Biochemist: A tyrosine on a loop sits at the heart of this site on a type II toxin-antitoxin system RelE/ParE family toxin from Cyanophyceae.

The target sequence is: MEKNVEAGELFVEGFNKKCQQLARFPYLGRSYSQFSQNLRGIPLMGYIIFYQVIEDGIEIVRVISGYRNLSDIFQEK

The starting nanobody is: QVQLQESGGGLVQAGGSLRLSCAASGSLDLAVEMGWYRQAPGKEREFVAGIRSRGDTLYADSVKGRFTISRDNDTVYLQMNSLKPEDTAVYYCAAFIPPSRSSVEVNEYWGQGTQVTVSS

The two are predicted to dock like this:
């Protein structure tokens, strides 16, 4: 499946680029603190990369399709 | 407690230049990142340019080579050259404080925005 492999490679390349940018500029993503304290997110290819800002950078929390119900995903019960 | 106020917006013809300023009414000693964002009607706010306290800069691809961000103490500037109609938006200044040493309170501050309109 050559198309699926190429799409995966583009996503990984874009993900790495976003992570490098976020490591230097952690506040590029929008705030999602309504779901979890200090949670931020940045879009990539129909997904949202969720991360938290820490003292020396960021921690990736989740990568979730932008079409999903975020309230359901971040509920913990 | 920090308040940010943008200035320097206005109406300019395509190809023209504008210089935006963002003044802080308080200390930005704890802020590690400041930046400019913009929002066109009906669209989401988007990143334009950022600057760290050490002087490192980052630009959105759409403005790279045309816009220059700089910082002088508690004032941040955005020099905008070769303006295009698609640069029309409200431009917001922002400052960010790391959560590690801040209280559980607000760790990001935004200005009220300044309108930039680029006519063809």
């Amino acid at each position: 499946m050559e198309k699926n492999v190429e799409a995966g490679e583009l996503f990984v390349e874009g993900f790495n680029k976003k992570c490098q940018q976020l490591a230097r500029f952690p506040y590029l993503g929008r705030s999602y603190s309504q779901f979890s304290q200090n949670l931020r997110g940045i879009p990539l290819m129909g997904y949202i990369i969720f991360y938290q800002v820490i003292e020396d950078g960021i921690e990736i929390v989740r990568v979730i399709s932008g079409y999903r119900n975020l309230s359901d995903i971040f509920q913990e019960k | 407690q920090v308040q940010l106020q943008e200035s320097g917006g206005g109406l300019v013809q395509a190809g023209g230049s504008l210089r935006l300023s963002c003044a802080a009414s308080g200390s930005l000693d704890l802020a590690v990142e400041m930046g400019w964002y913009r929002q066109a009607p009906g669209k989401e706010r988007e990143f334009v340019a950022g600057i760290r306290s050490r002087g490192d800069t980052l630009y959105a691809d759409s403005v790279k080579g045309r816009f220059t961000i700089s910082r002088d103490n508690d004032t941040v500037y955005l020099q905008m050259n070769s303006l295009k109609p698609e640069d029309t938006a409200v431009y917001y200044c922002a400052a960010f404080i790391p959560p590690s040493r801040s209280s559980v309170e607000v760790n990001e501050y935004w200005g009220q925005g300044t309108q930039v309109t680029v006519s063809s």

Numbering each chain sequentially, without an antibody scheme, how do they meet?

Structural biologist: All structures and binding effects here come from computation, not measurement. Target Tyr27 lies against binder Glu33 and Phe96, target Phe25 against binder Glu33, Arg52 and Leu58. Binder Asp56 and Glu108 form salt bridges with target Arg24 and Arg40, respectively.

Biochemist: What happens on mutating the binder's Leu58 to Pro and Val104 to Ile?

Structural biologist: The modelled interface deteriorates sharply. Leu58 in CDR2 covers target Phe25 and Leu28, while Val104 in CDR3 grazes target Gln37. Proline may distort the backbone, but no reliable pose emerges to show it.

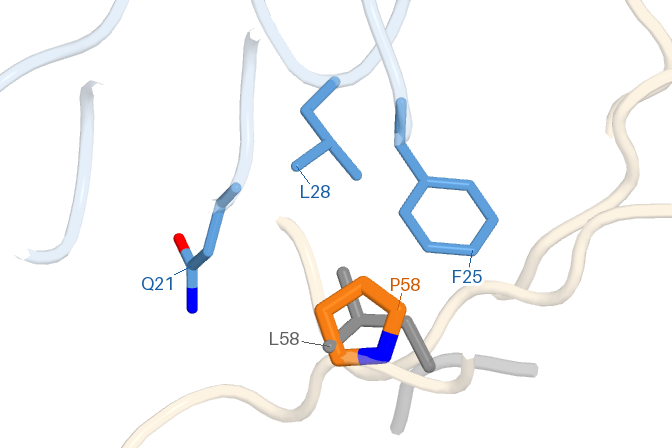
Leu58 to Pro near target Gln21, Phe25 and Leu28, with the old side chain gray, the new orange and target residues blue. Dashes in these pictures mark polar contacts in a single prediction; only those that persist from model to model count as bonds in the text.

Biochemist: And Val32 to Tyr with Glu108 to Tyr?

Structural biologist: That is expected to hurt badly. Val32 in CDR1 only brushes target Tyr27, but Glu108 in CDR3 offers target Arg40 a charge that tyrosine lacks. The new contacts are uncertain.

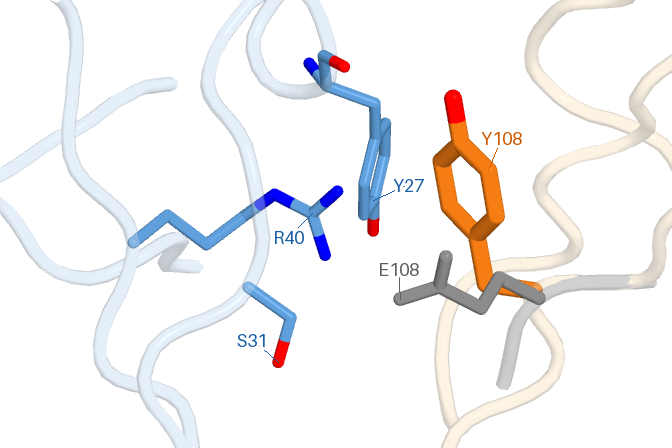
Glu108 to Tyr, overlaid on the earlier pose, near target Tyr27, Ser31 and Arg40.

Biochemist: Leu58 to Tyr and Glu108 to Asn?

Structural biologist: This design comes out far behind in the prediction, with no dependable placement. Asparagine cannot keep the salt bridge to target Arg40, and tyrosine may fit differently over target Phe25 and Leu28.

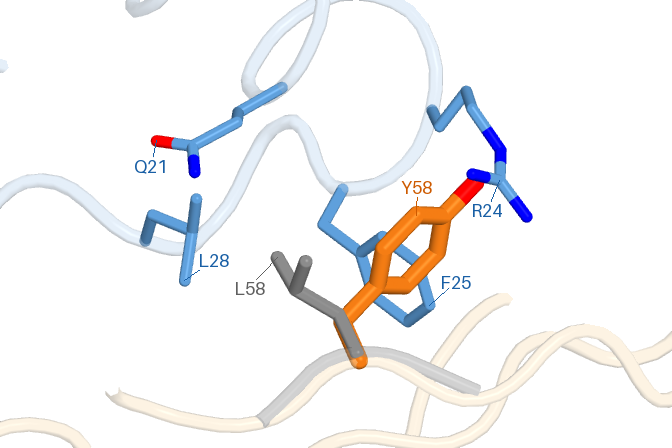
Leu58 to Tyr, overlaid on the earlier pose, near target Gln21, Arg24, Phe25 and Leu28.

Biochemist: What about Glu33 to Phe and Leu58 to Trp?

Structural biologist: Predicted binding is about unchanged, so the baseline stays. Both rings retain the old packing partners, with Phe33 in CDR1 adding target Pro26 and Trp58 adding target Gln21. Binder Glu44 also pairs with target Arg30. More contact need not mean a better design.

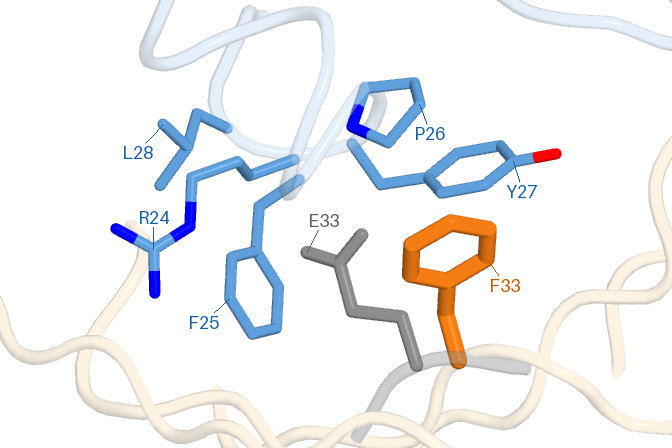
Glu33 to Phe beside the target stretch from Arg24 to Leu28.

Biochemist: Ile51 to Leu with Arg52 to Thr?

Structural biologist: The modelled interface improves, and this becomes the baseline. In CDR2, Arg52 puts a positive charge near target Arg24; threonine removes it while still resting on target Phe25. Position 51 hardly touches the target either way, so relieved repulsion is my inference. Binder Glu33 also takes over from Tyr37 in hydrogen bonding to the target's Tyr27 backbone, and binder Val32 settles against that tyrosine.

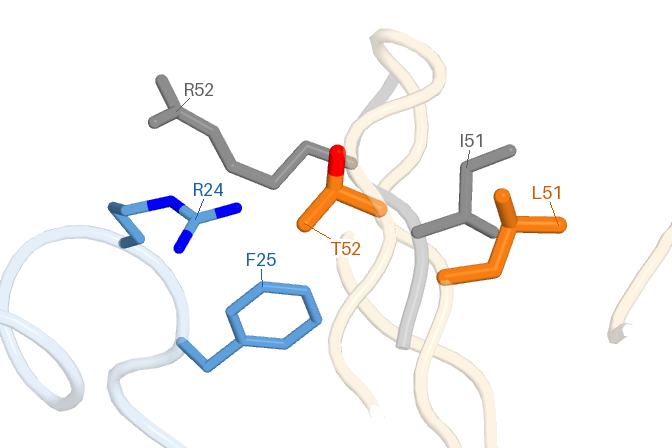
Arg52 to Thr and Ile51 to Leu near target Arg24 and Phe25.

Biochemist: From there, Leu51 to Trp and Asp56 to Gly?

Structural biologist: The predicted effect is negative. In this baseline Asp56 leans on target Phe25, and glycine gives up most of that contact. Tryptophan at 51 adds bulk without gaining any packing.

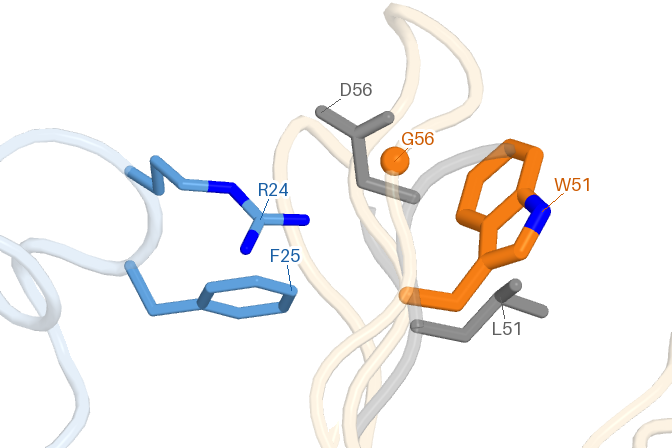
Asp56 to Gly and Leu51 to Trp near target Arg24 and Phe25.

Biochemist: Glu33 to Met and Thr52 to Ile?

Structural biologist: They are predicted to diminish binding greatly. Methionine cannot replace glutamate's hydrogen bond to the target's Tyr27 backbone, and isoleucine might crowd target Phe25, though the complex is too uncertain to tell.

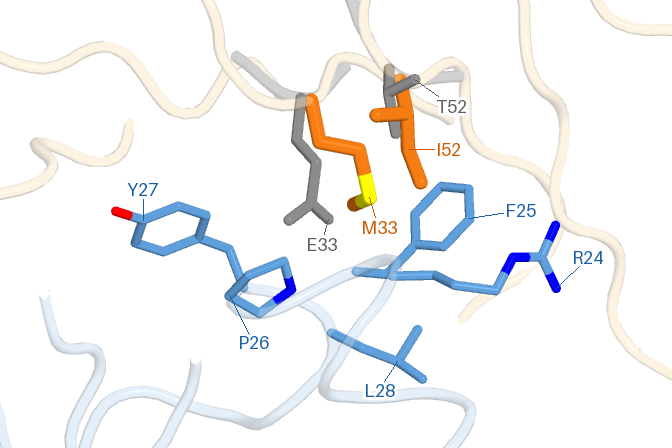
Glu33 to Met and Thr52 to Ile, overlaid on the earlier pose, beside target Arg24 through Leu28.

Biochemist: How do Gly50 to Ala and Thr57 to His fare?

Structural biologist: They come out behind in the prediction. Alanine gains packing on target Phe25, but position 57 loses its backbone hydrogen bond to target Arg24. Since histidine has the same backbone atoms, I suspect CDR2 shifts.

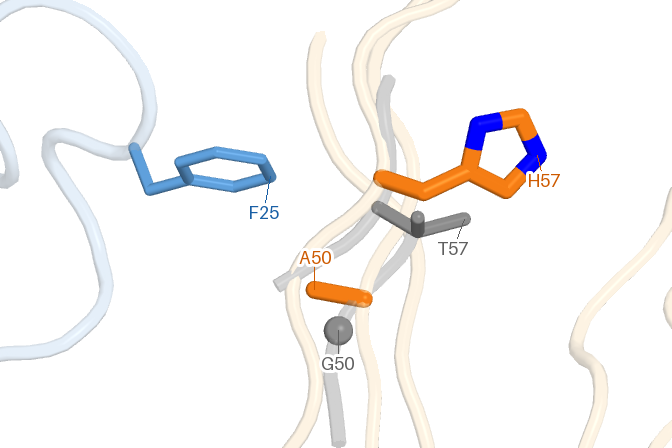
Thr57 to His and Gly50 to Ala near target Phe25.

Biochemist: Glu33 to Ile with Glu108 to Asp?

Structural biologist: The predicted effect is strongly negative, and no clear binding mode appears. Isoleucine's side chain cannot hydrogen bond to target Tyr27, while aspartate keeps the charge but may fall short of target Arg40.

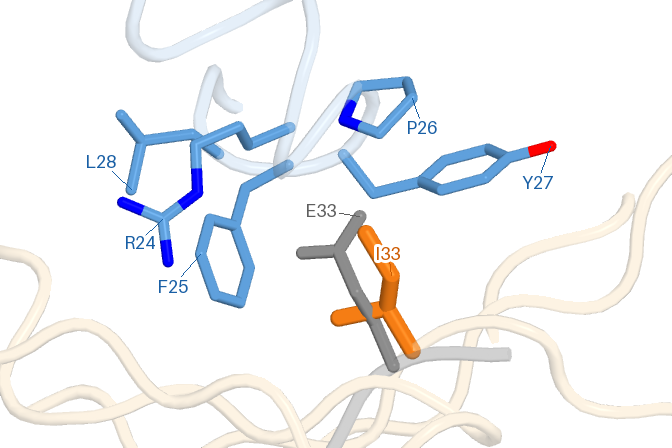
Glu33 to Ile beside target Arg24 through Leu28.

Biochemist: Gly50 to Ser and Asp56 to Glu?

Structural biologist: These are expected to hurt severely. Both enlarge residues beside target Phe25, so space may be tight there, but I have no trustworthy pose to confirm crowding.

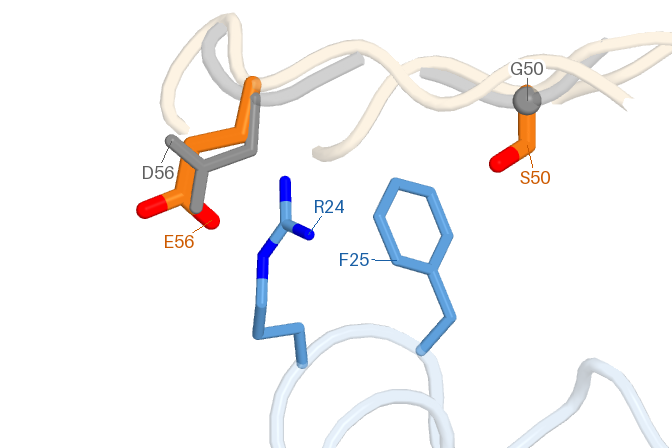
Asp56 to Glu and Gly50 to Ser, overlaid on the earlier pose, near target Arg24 and Phe25.

Biochemist: What of Leu51 to Val and Phe96 to Gly?

Structural biologist: The modelled interface deteriorates. Leu51 only skims target Phe25, whereas Phe96 in CDR3 presses against target Tyr27. Losing that ring seems the likelier cause, although the new arrangement is unresolved.

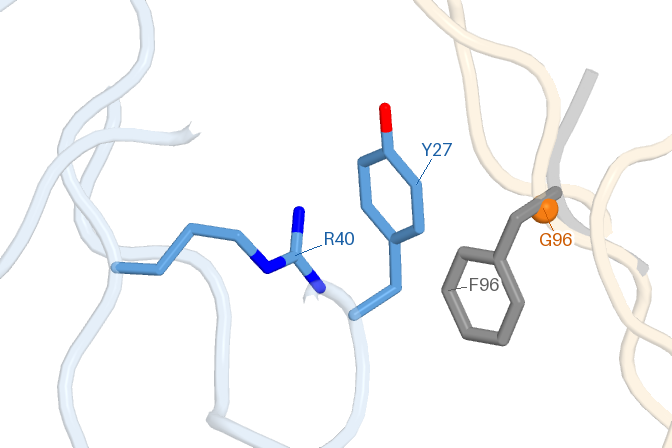
Phe96 to Gly, overlaid on the earlier pose, near target Tyr27 and Arg40.

Biochemist: Glu33 to Gln and Asn107 to Tyr?

Structural biologist: The pair is predicted to boost binding, and both join the baseline. Glutamine keeps the packing on target Phe25 and Tyr27 and the hydrogen bond to the latter's backbone. A neutral amide may be easier to bury among rings than a carboxylate. Position 107 in CDR3 makes no lasting target contact, but could contribute indirectly.

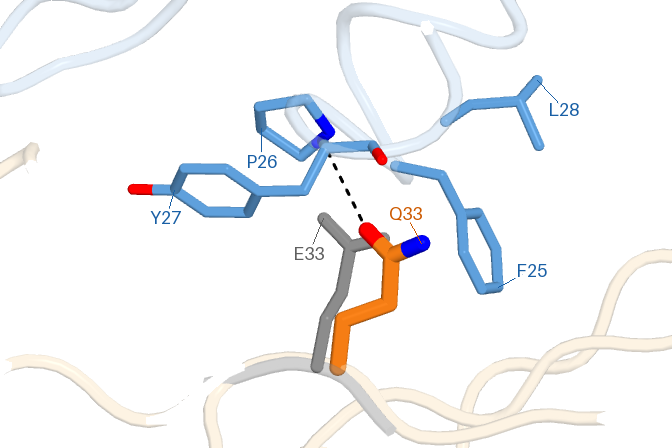
Glu33 to Gln beside target Phe25, Pro26, Tyr27 and Leu28.

Biochemist: Thr57 to Ile with Glu105 to Asp?

Structural biologist: That is expected to hurt. Position 57 again loses its backbone hydrogen bond to target Arg24, suggesting threonine helps set the local shape. Either acid at 105 merely brushes target Gln37 and Asn38.

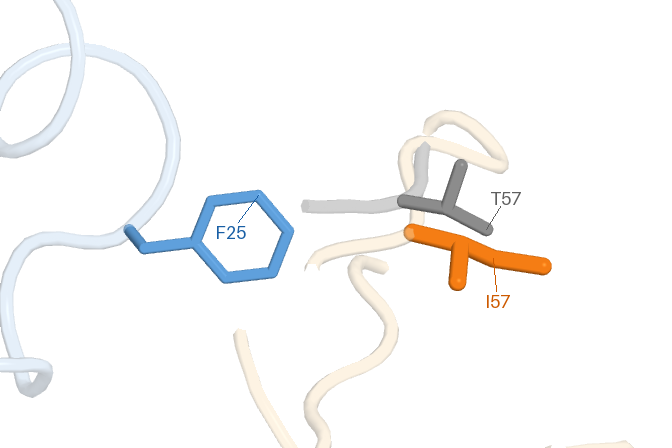
Thr57 to Ile near target Phe25.

Biochemist: And Gly50 to His with Val106 to Ile?

Structural biologist: This design falls far behind in the prediction. Histidine reaches target Phe25 and Leu28, and position 106 stays against target Tyr27. However, backbone hydrogen bonds disappear from binder Thr57 to target Arg24 and from binder Val104 to target Tyr27. The added bulk may wedge the loops apart.

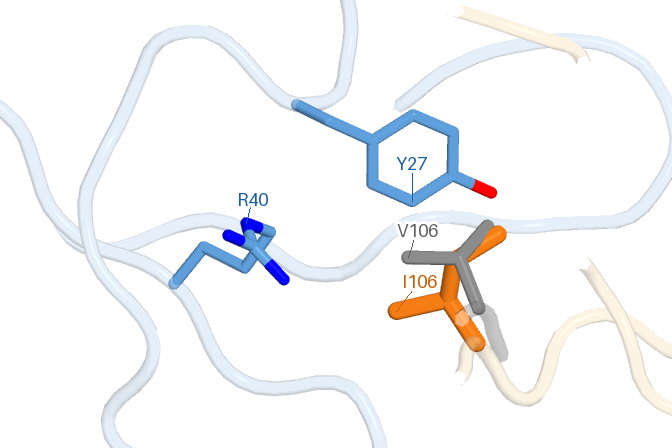
Val106 to Ile near target Tyr27 and Arg40.

Biochemist: Val32 to Asp and Phe96 to Tyr?

Structural biologist: The modelled interface deteriorates greatly. Both still contact target Tyr27, Asp32 adds a hydrogen bond to it, and CDR3 gains contacts elsewhere. But binder Gln33 and Thr57 lose their hydrogen bonds, and framework Asp61 loses its salt bridge to target Lys17. Extra polarity perhaps shifts the binder's seating.

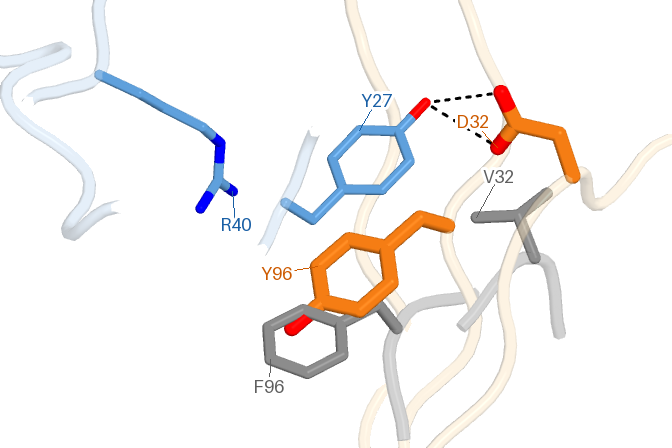
Phe96 to Tyr and Val32 to Asp near target Tyr27 and Arg40.

Biochemist: Val32 to Met with Leu58 to Phe?

Structural biologist: They are predicted to diminish binding sharply, leaving no convincing pose. Val32 fits against target Tyr27, and Leu58 against target Gln21, Phe25 and Leu28. Size alone at 58 is a poor explanation, given the neutral design containing tryptophan.

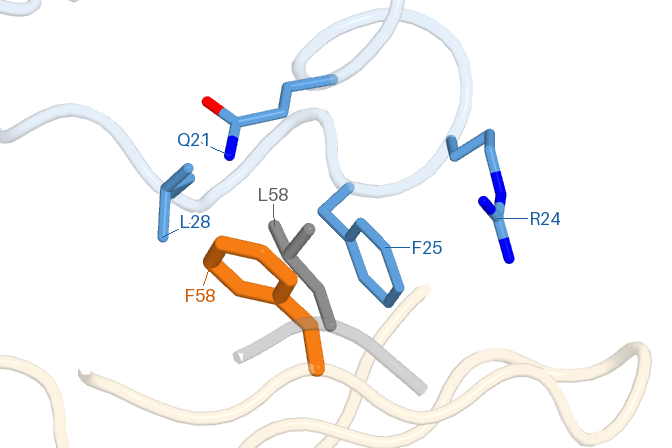
Leu58 to Phe near target Gln21, Arg24, Phe25 and Leu28.

Biochemist: Leu30 to Gly and Pro99 to Val?

Structural biologist: This design comes out ahead in the prediction and becomes the baseline. Neither position holds a stable target contact before or after, so contacts do not explain it. Altered flexibility in CDR1 or CDR3 is one possibility.

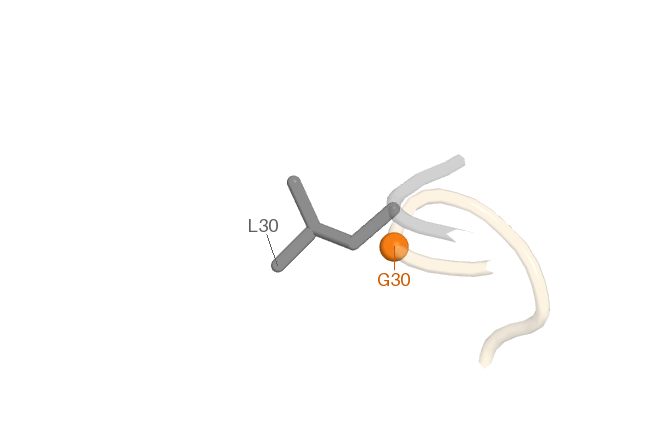
Leu30 to Gly, with no target residue close enough to draw.

Biochemist: How about Leu51 to Asp and Leu58 to Ser?

Structural biologist: The predicted effect is heavily negative. Serine hydrogen bonds to target Gln21 and still meets Phe25, but gives up the hydrophobic contact with target Leu28. Asp51 scarcely reaches the target, and its charge may unsettle the nanobody's own packing.

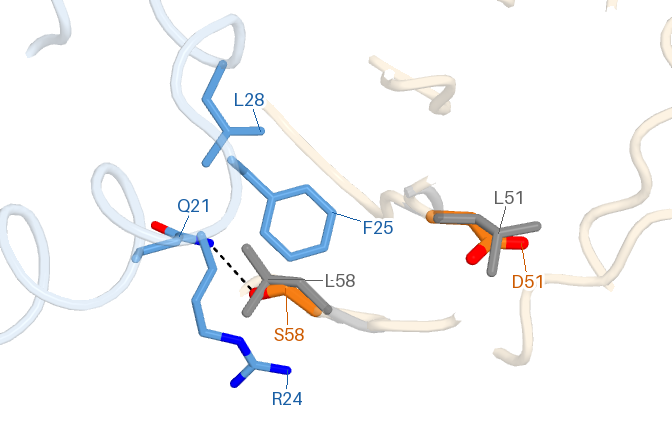
Leu58 to Ser and Leu51 to Asp near target Gln21, Arg24, Phe25 and Leu28.

Biochemist: Gln33 to Val with Asp56 to Val?

Structural biologist: That is expected to hurt a great deal. Valine side chains can supply neither Gln33's hydrogen bond to target Tyr27 nor the salt bridge Asp56 makes with target Arg24 in this baseline. Where the variant would sit is unclear.

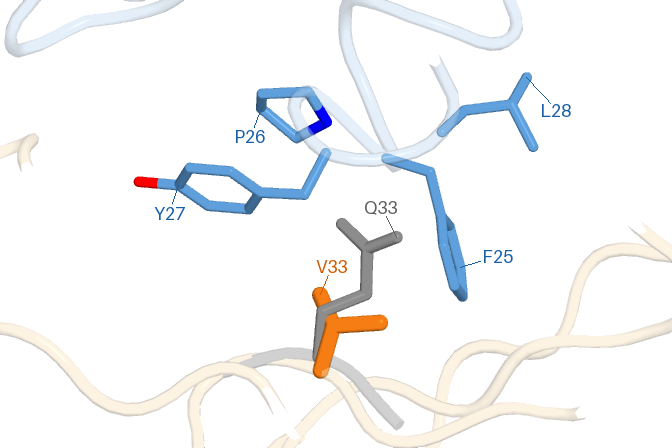
Gln33 to Val beside target Phe25, Pro26, Tyr27 and Leu28.

Biochemist: Which design is best overall?

Structural biologist: The one carrying Leu30 to Gly, Glu33 to Gln, Ile51 to Leu, Arg52 to Thr, Pro99 to Val and Asn107 to Tyr. It is far ahead of the start in the prediction, with moderate confidence in its interface.

Its sequence is: QVQLQESGGGLVQAGGSLRLSCAASGSLDGAVQMGWYRQAPGKEREFVAGLTSRGDTLYADSVKGRFTISRDNDTVYLQMNSLKPEDTAVYYCAAFIPVSRSSVEVYEYWGQGTQVTVSS

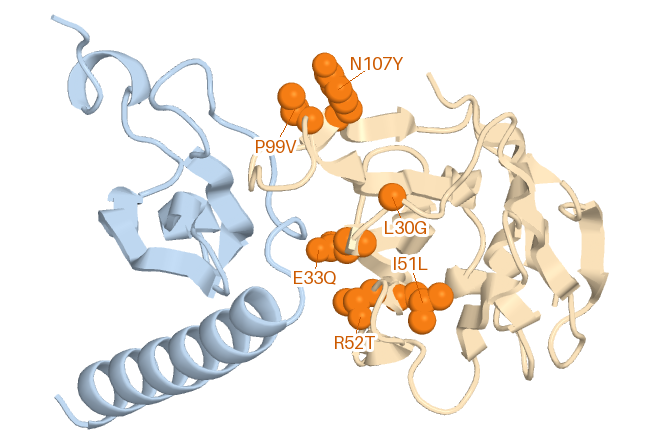
The final complex, with the target pale blue, the binder pale orange and side chains differing from the start as orange spheres.

Biochemist: So what does this target want from a binder?

Structural biologist: The predictions favor close, mostly hydrophobic packing around its loop: binder Val32, Phe96 and Val106 on target Tyr27, binder Thr52 and Leu58 on target Phe25, and binder Phe47 and Leu58 on target Leu28. They also favor a neutral hydrogen-bonding side chain at binder position 33, backbone hydrogen bonds from Thr57 and Val104, and the acids Asp56, Asp61 and Glu108 facing target Arg24, Lys17 and Arg40, respectively.

Because the mutations come in pairs, individual preferences remain inferences. Still, the predictions favor keeping Gly50 small and avoiding positive charge beside target Arg24, changes in charge or length at binder positions 56 and 108, and extra contacts gained at the cost of the existing hydrogen bonds.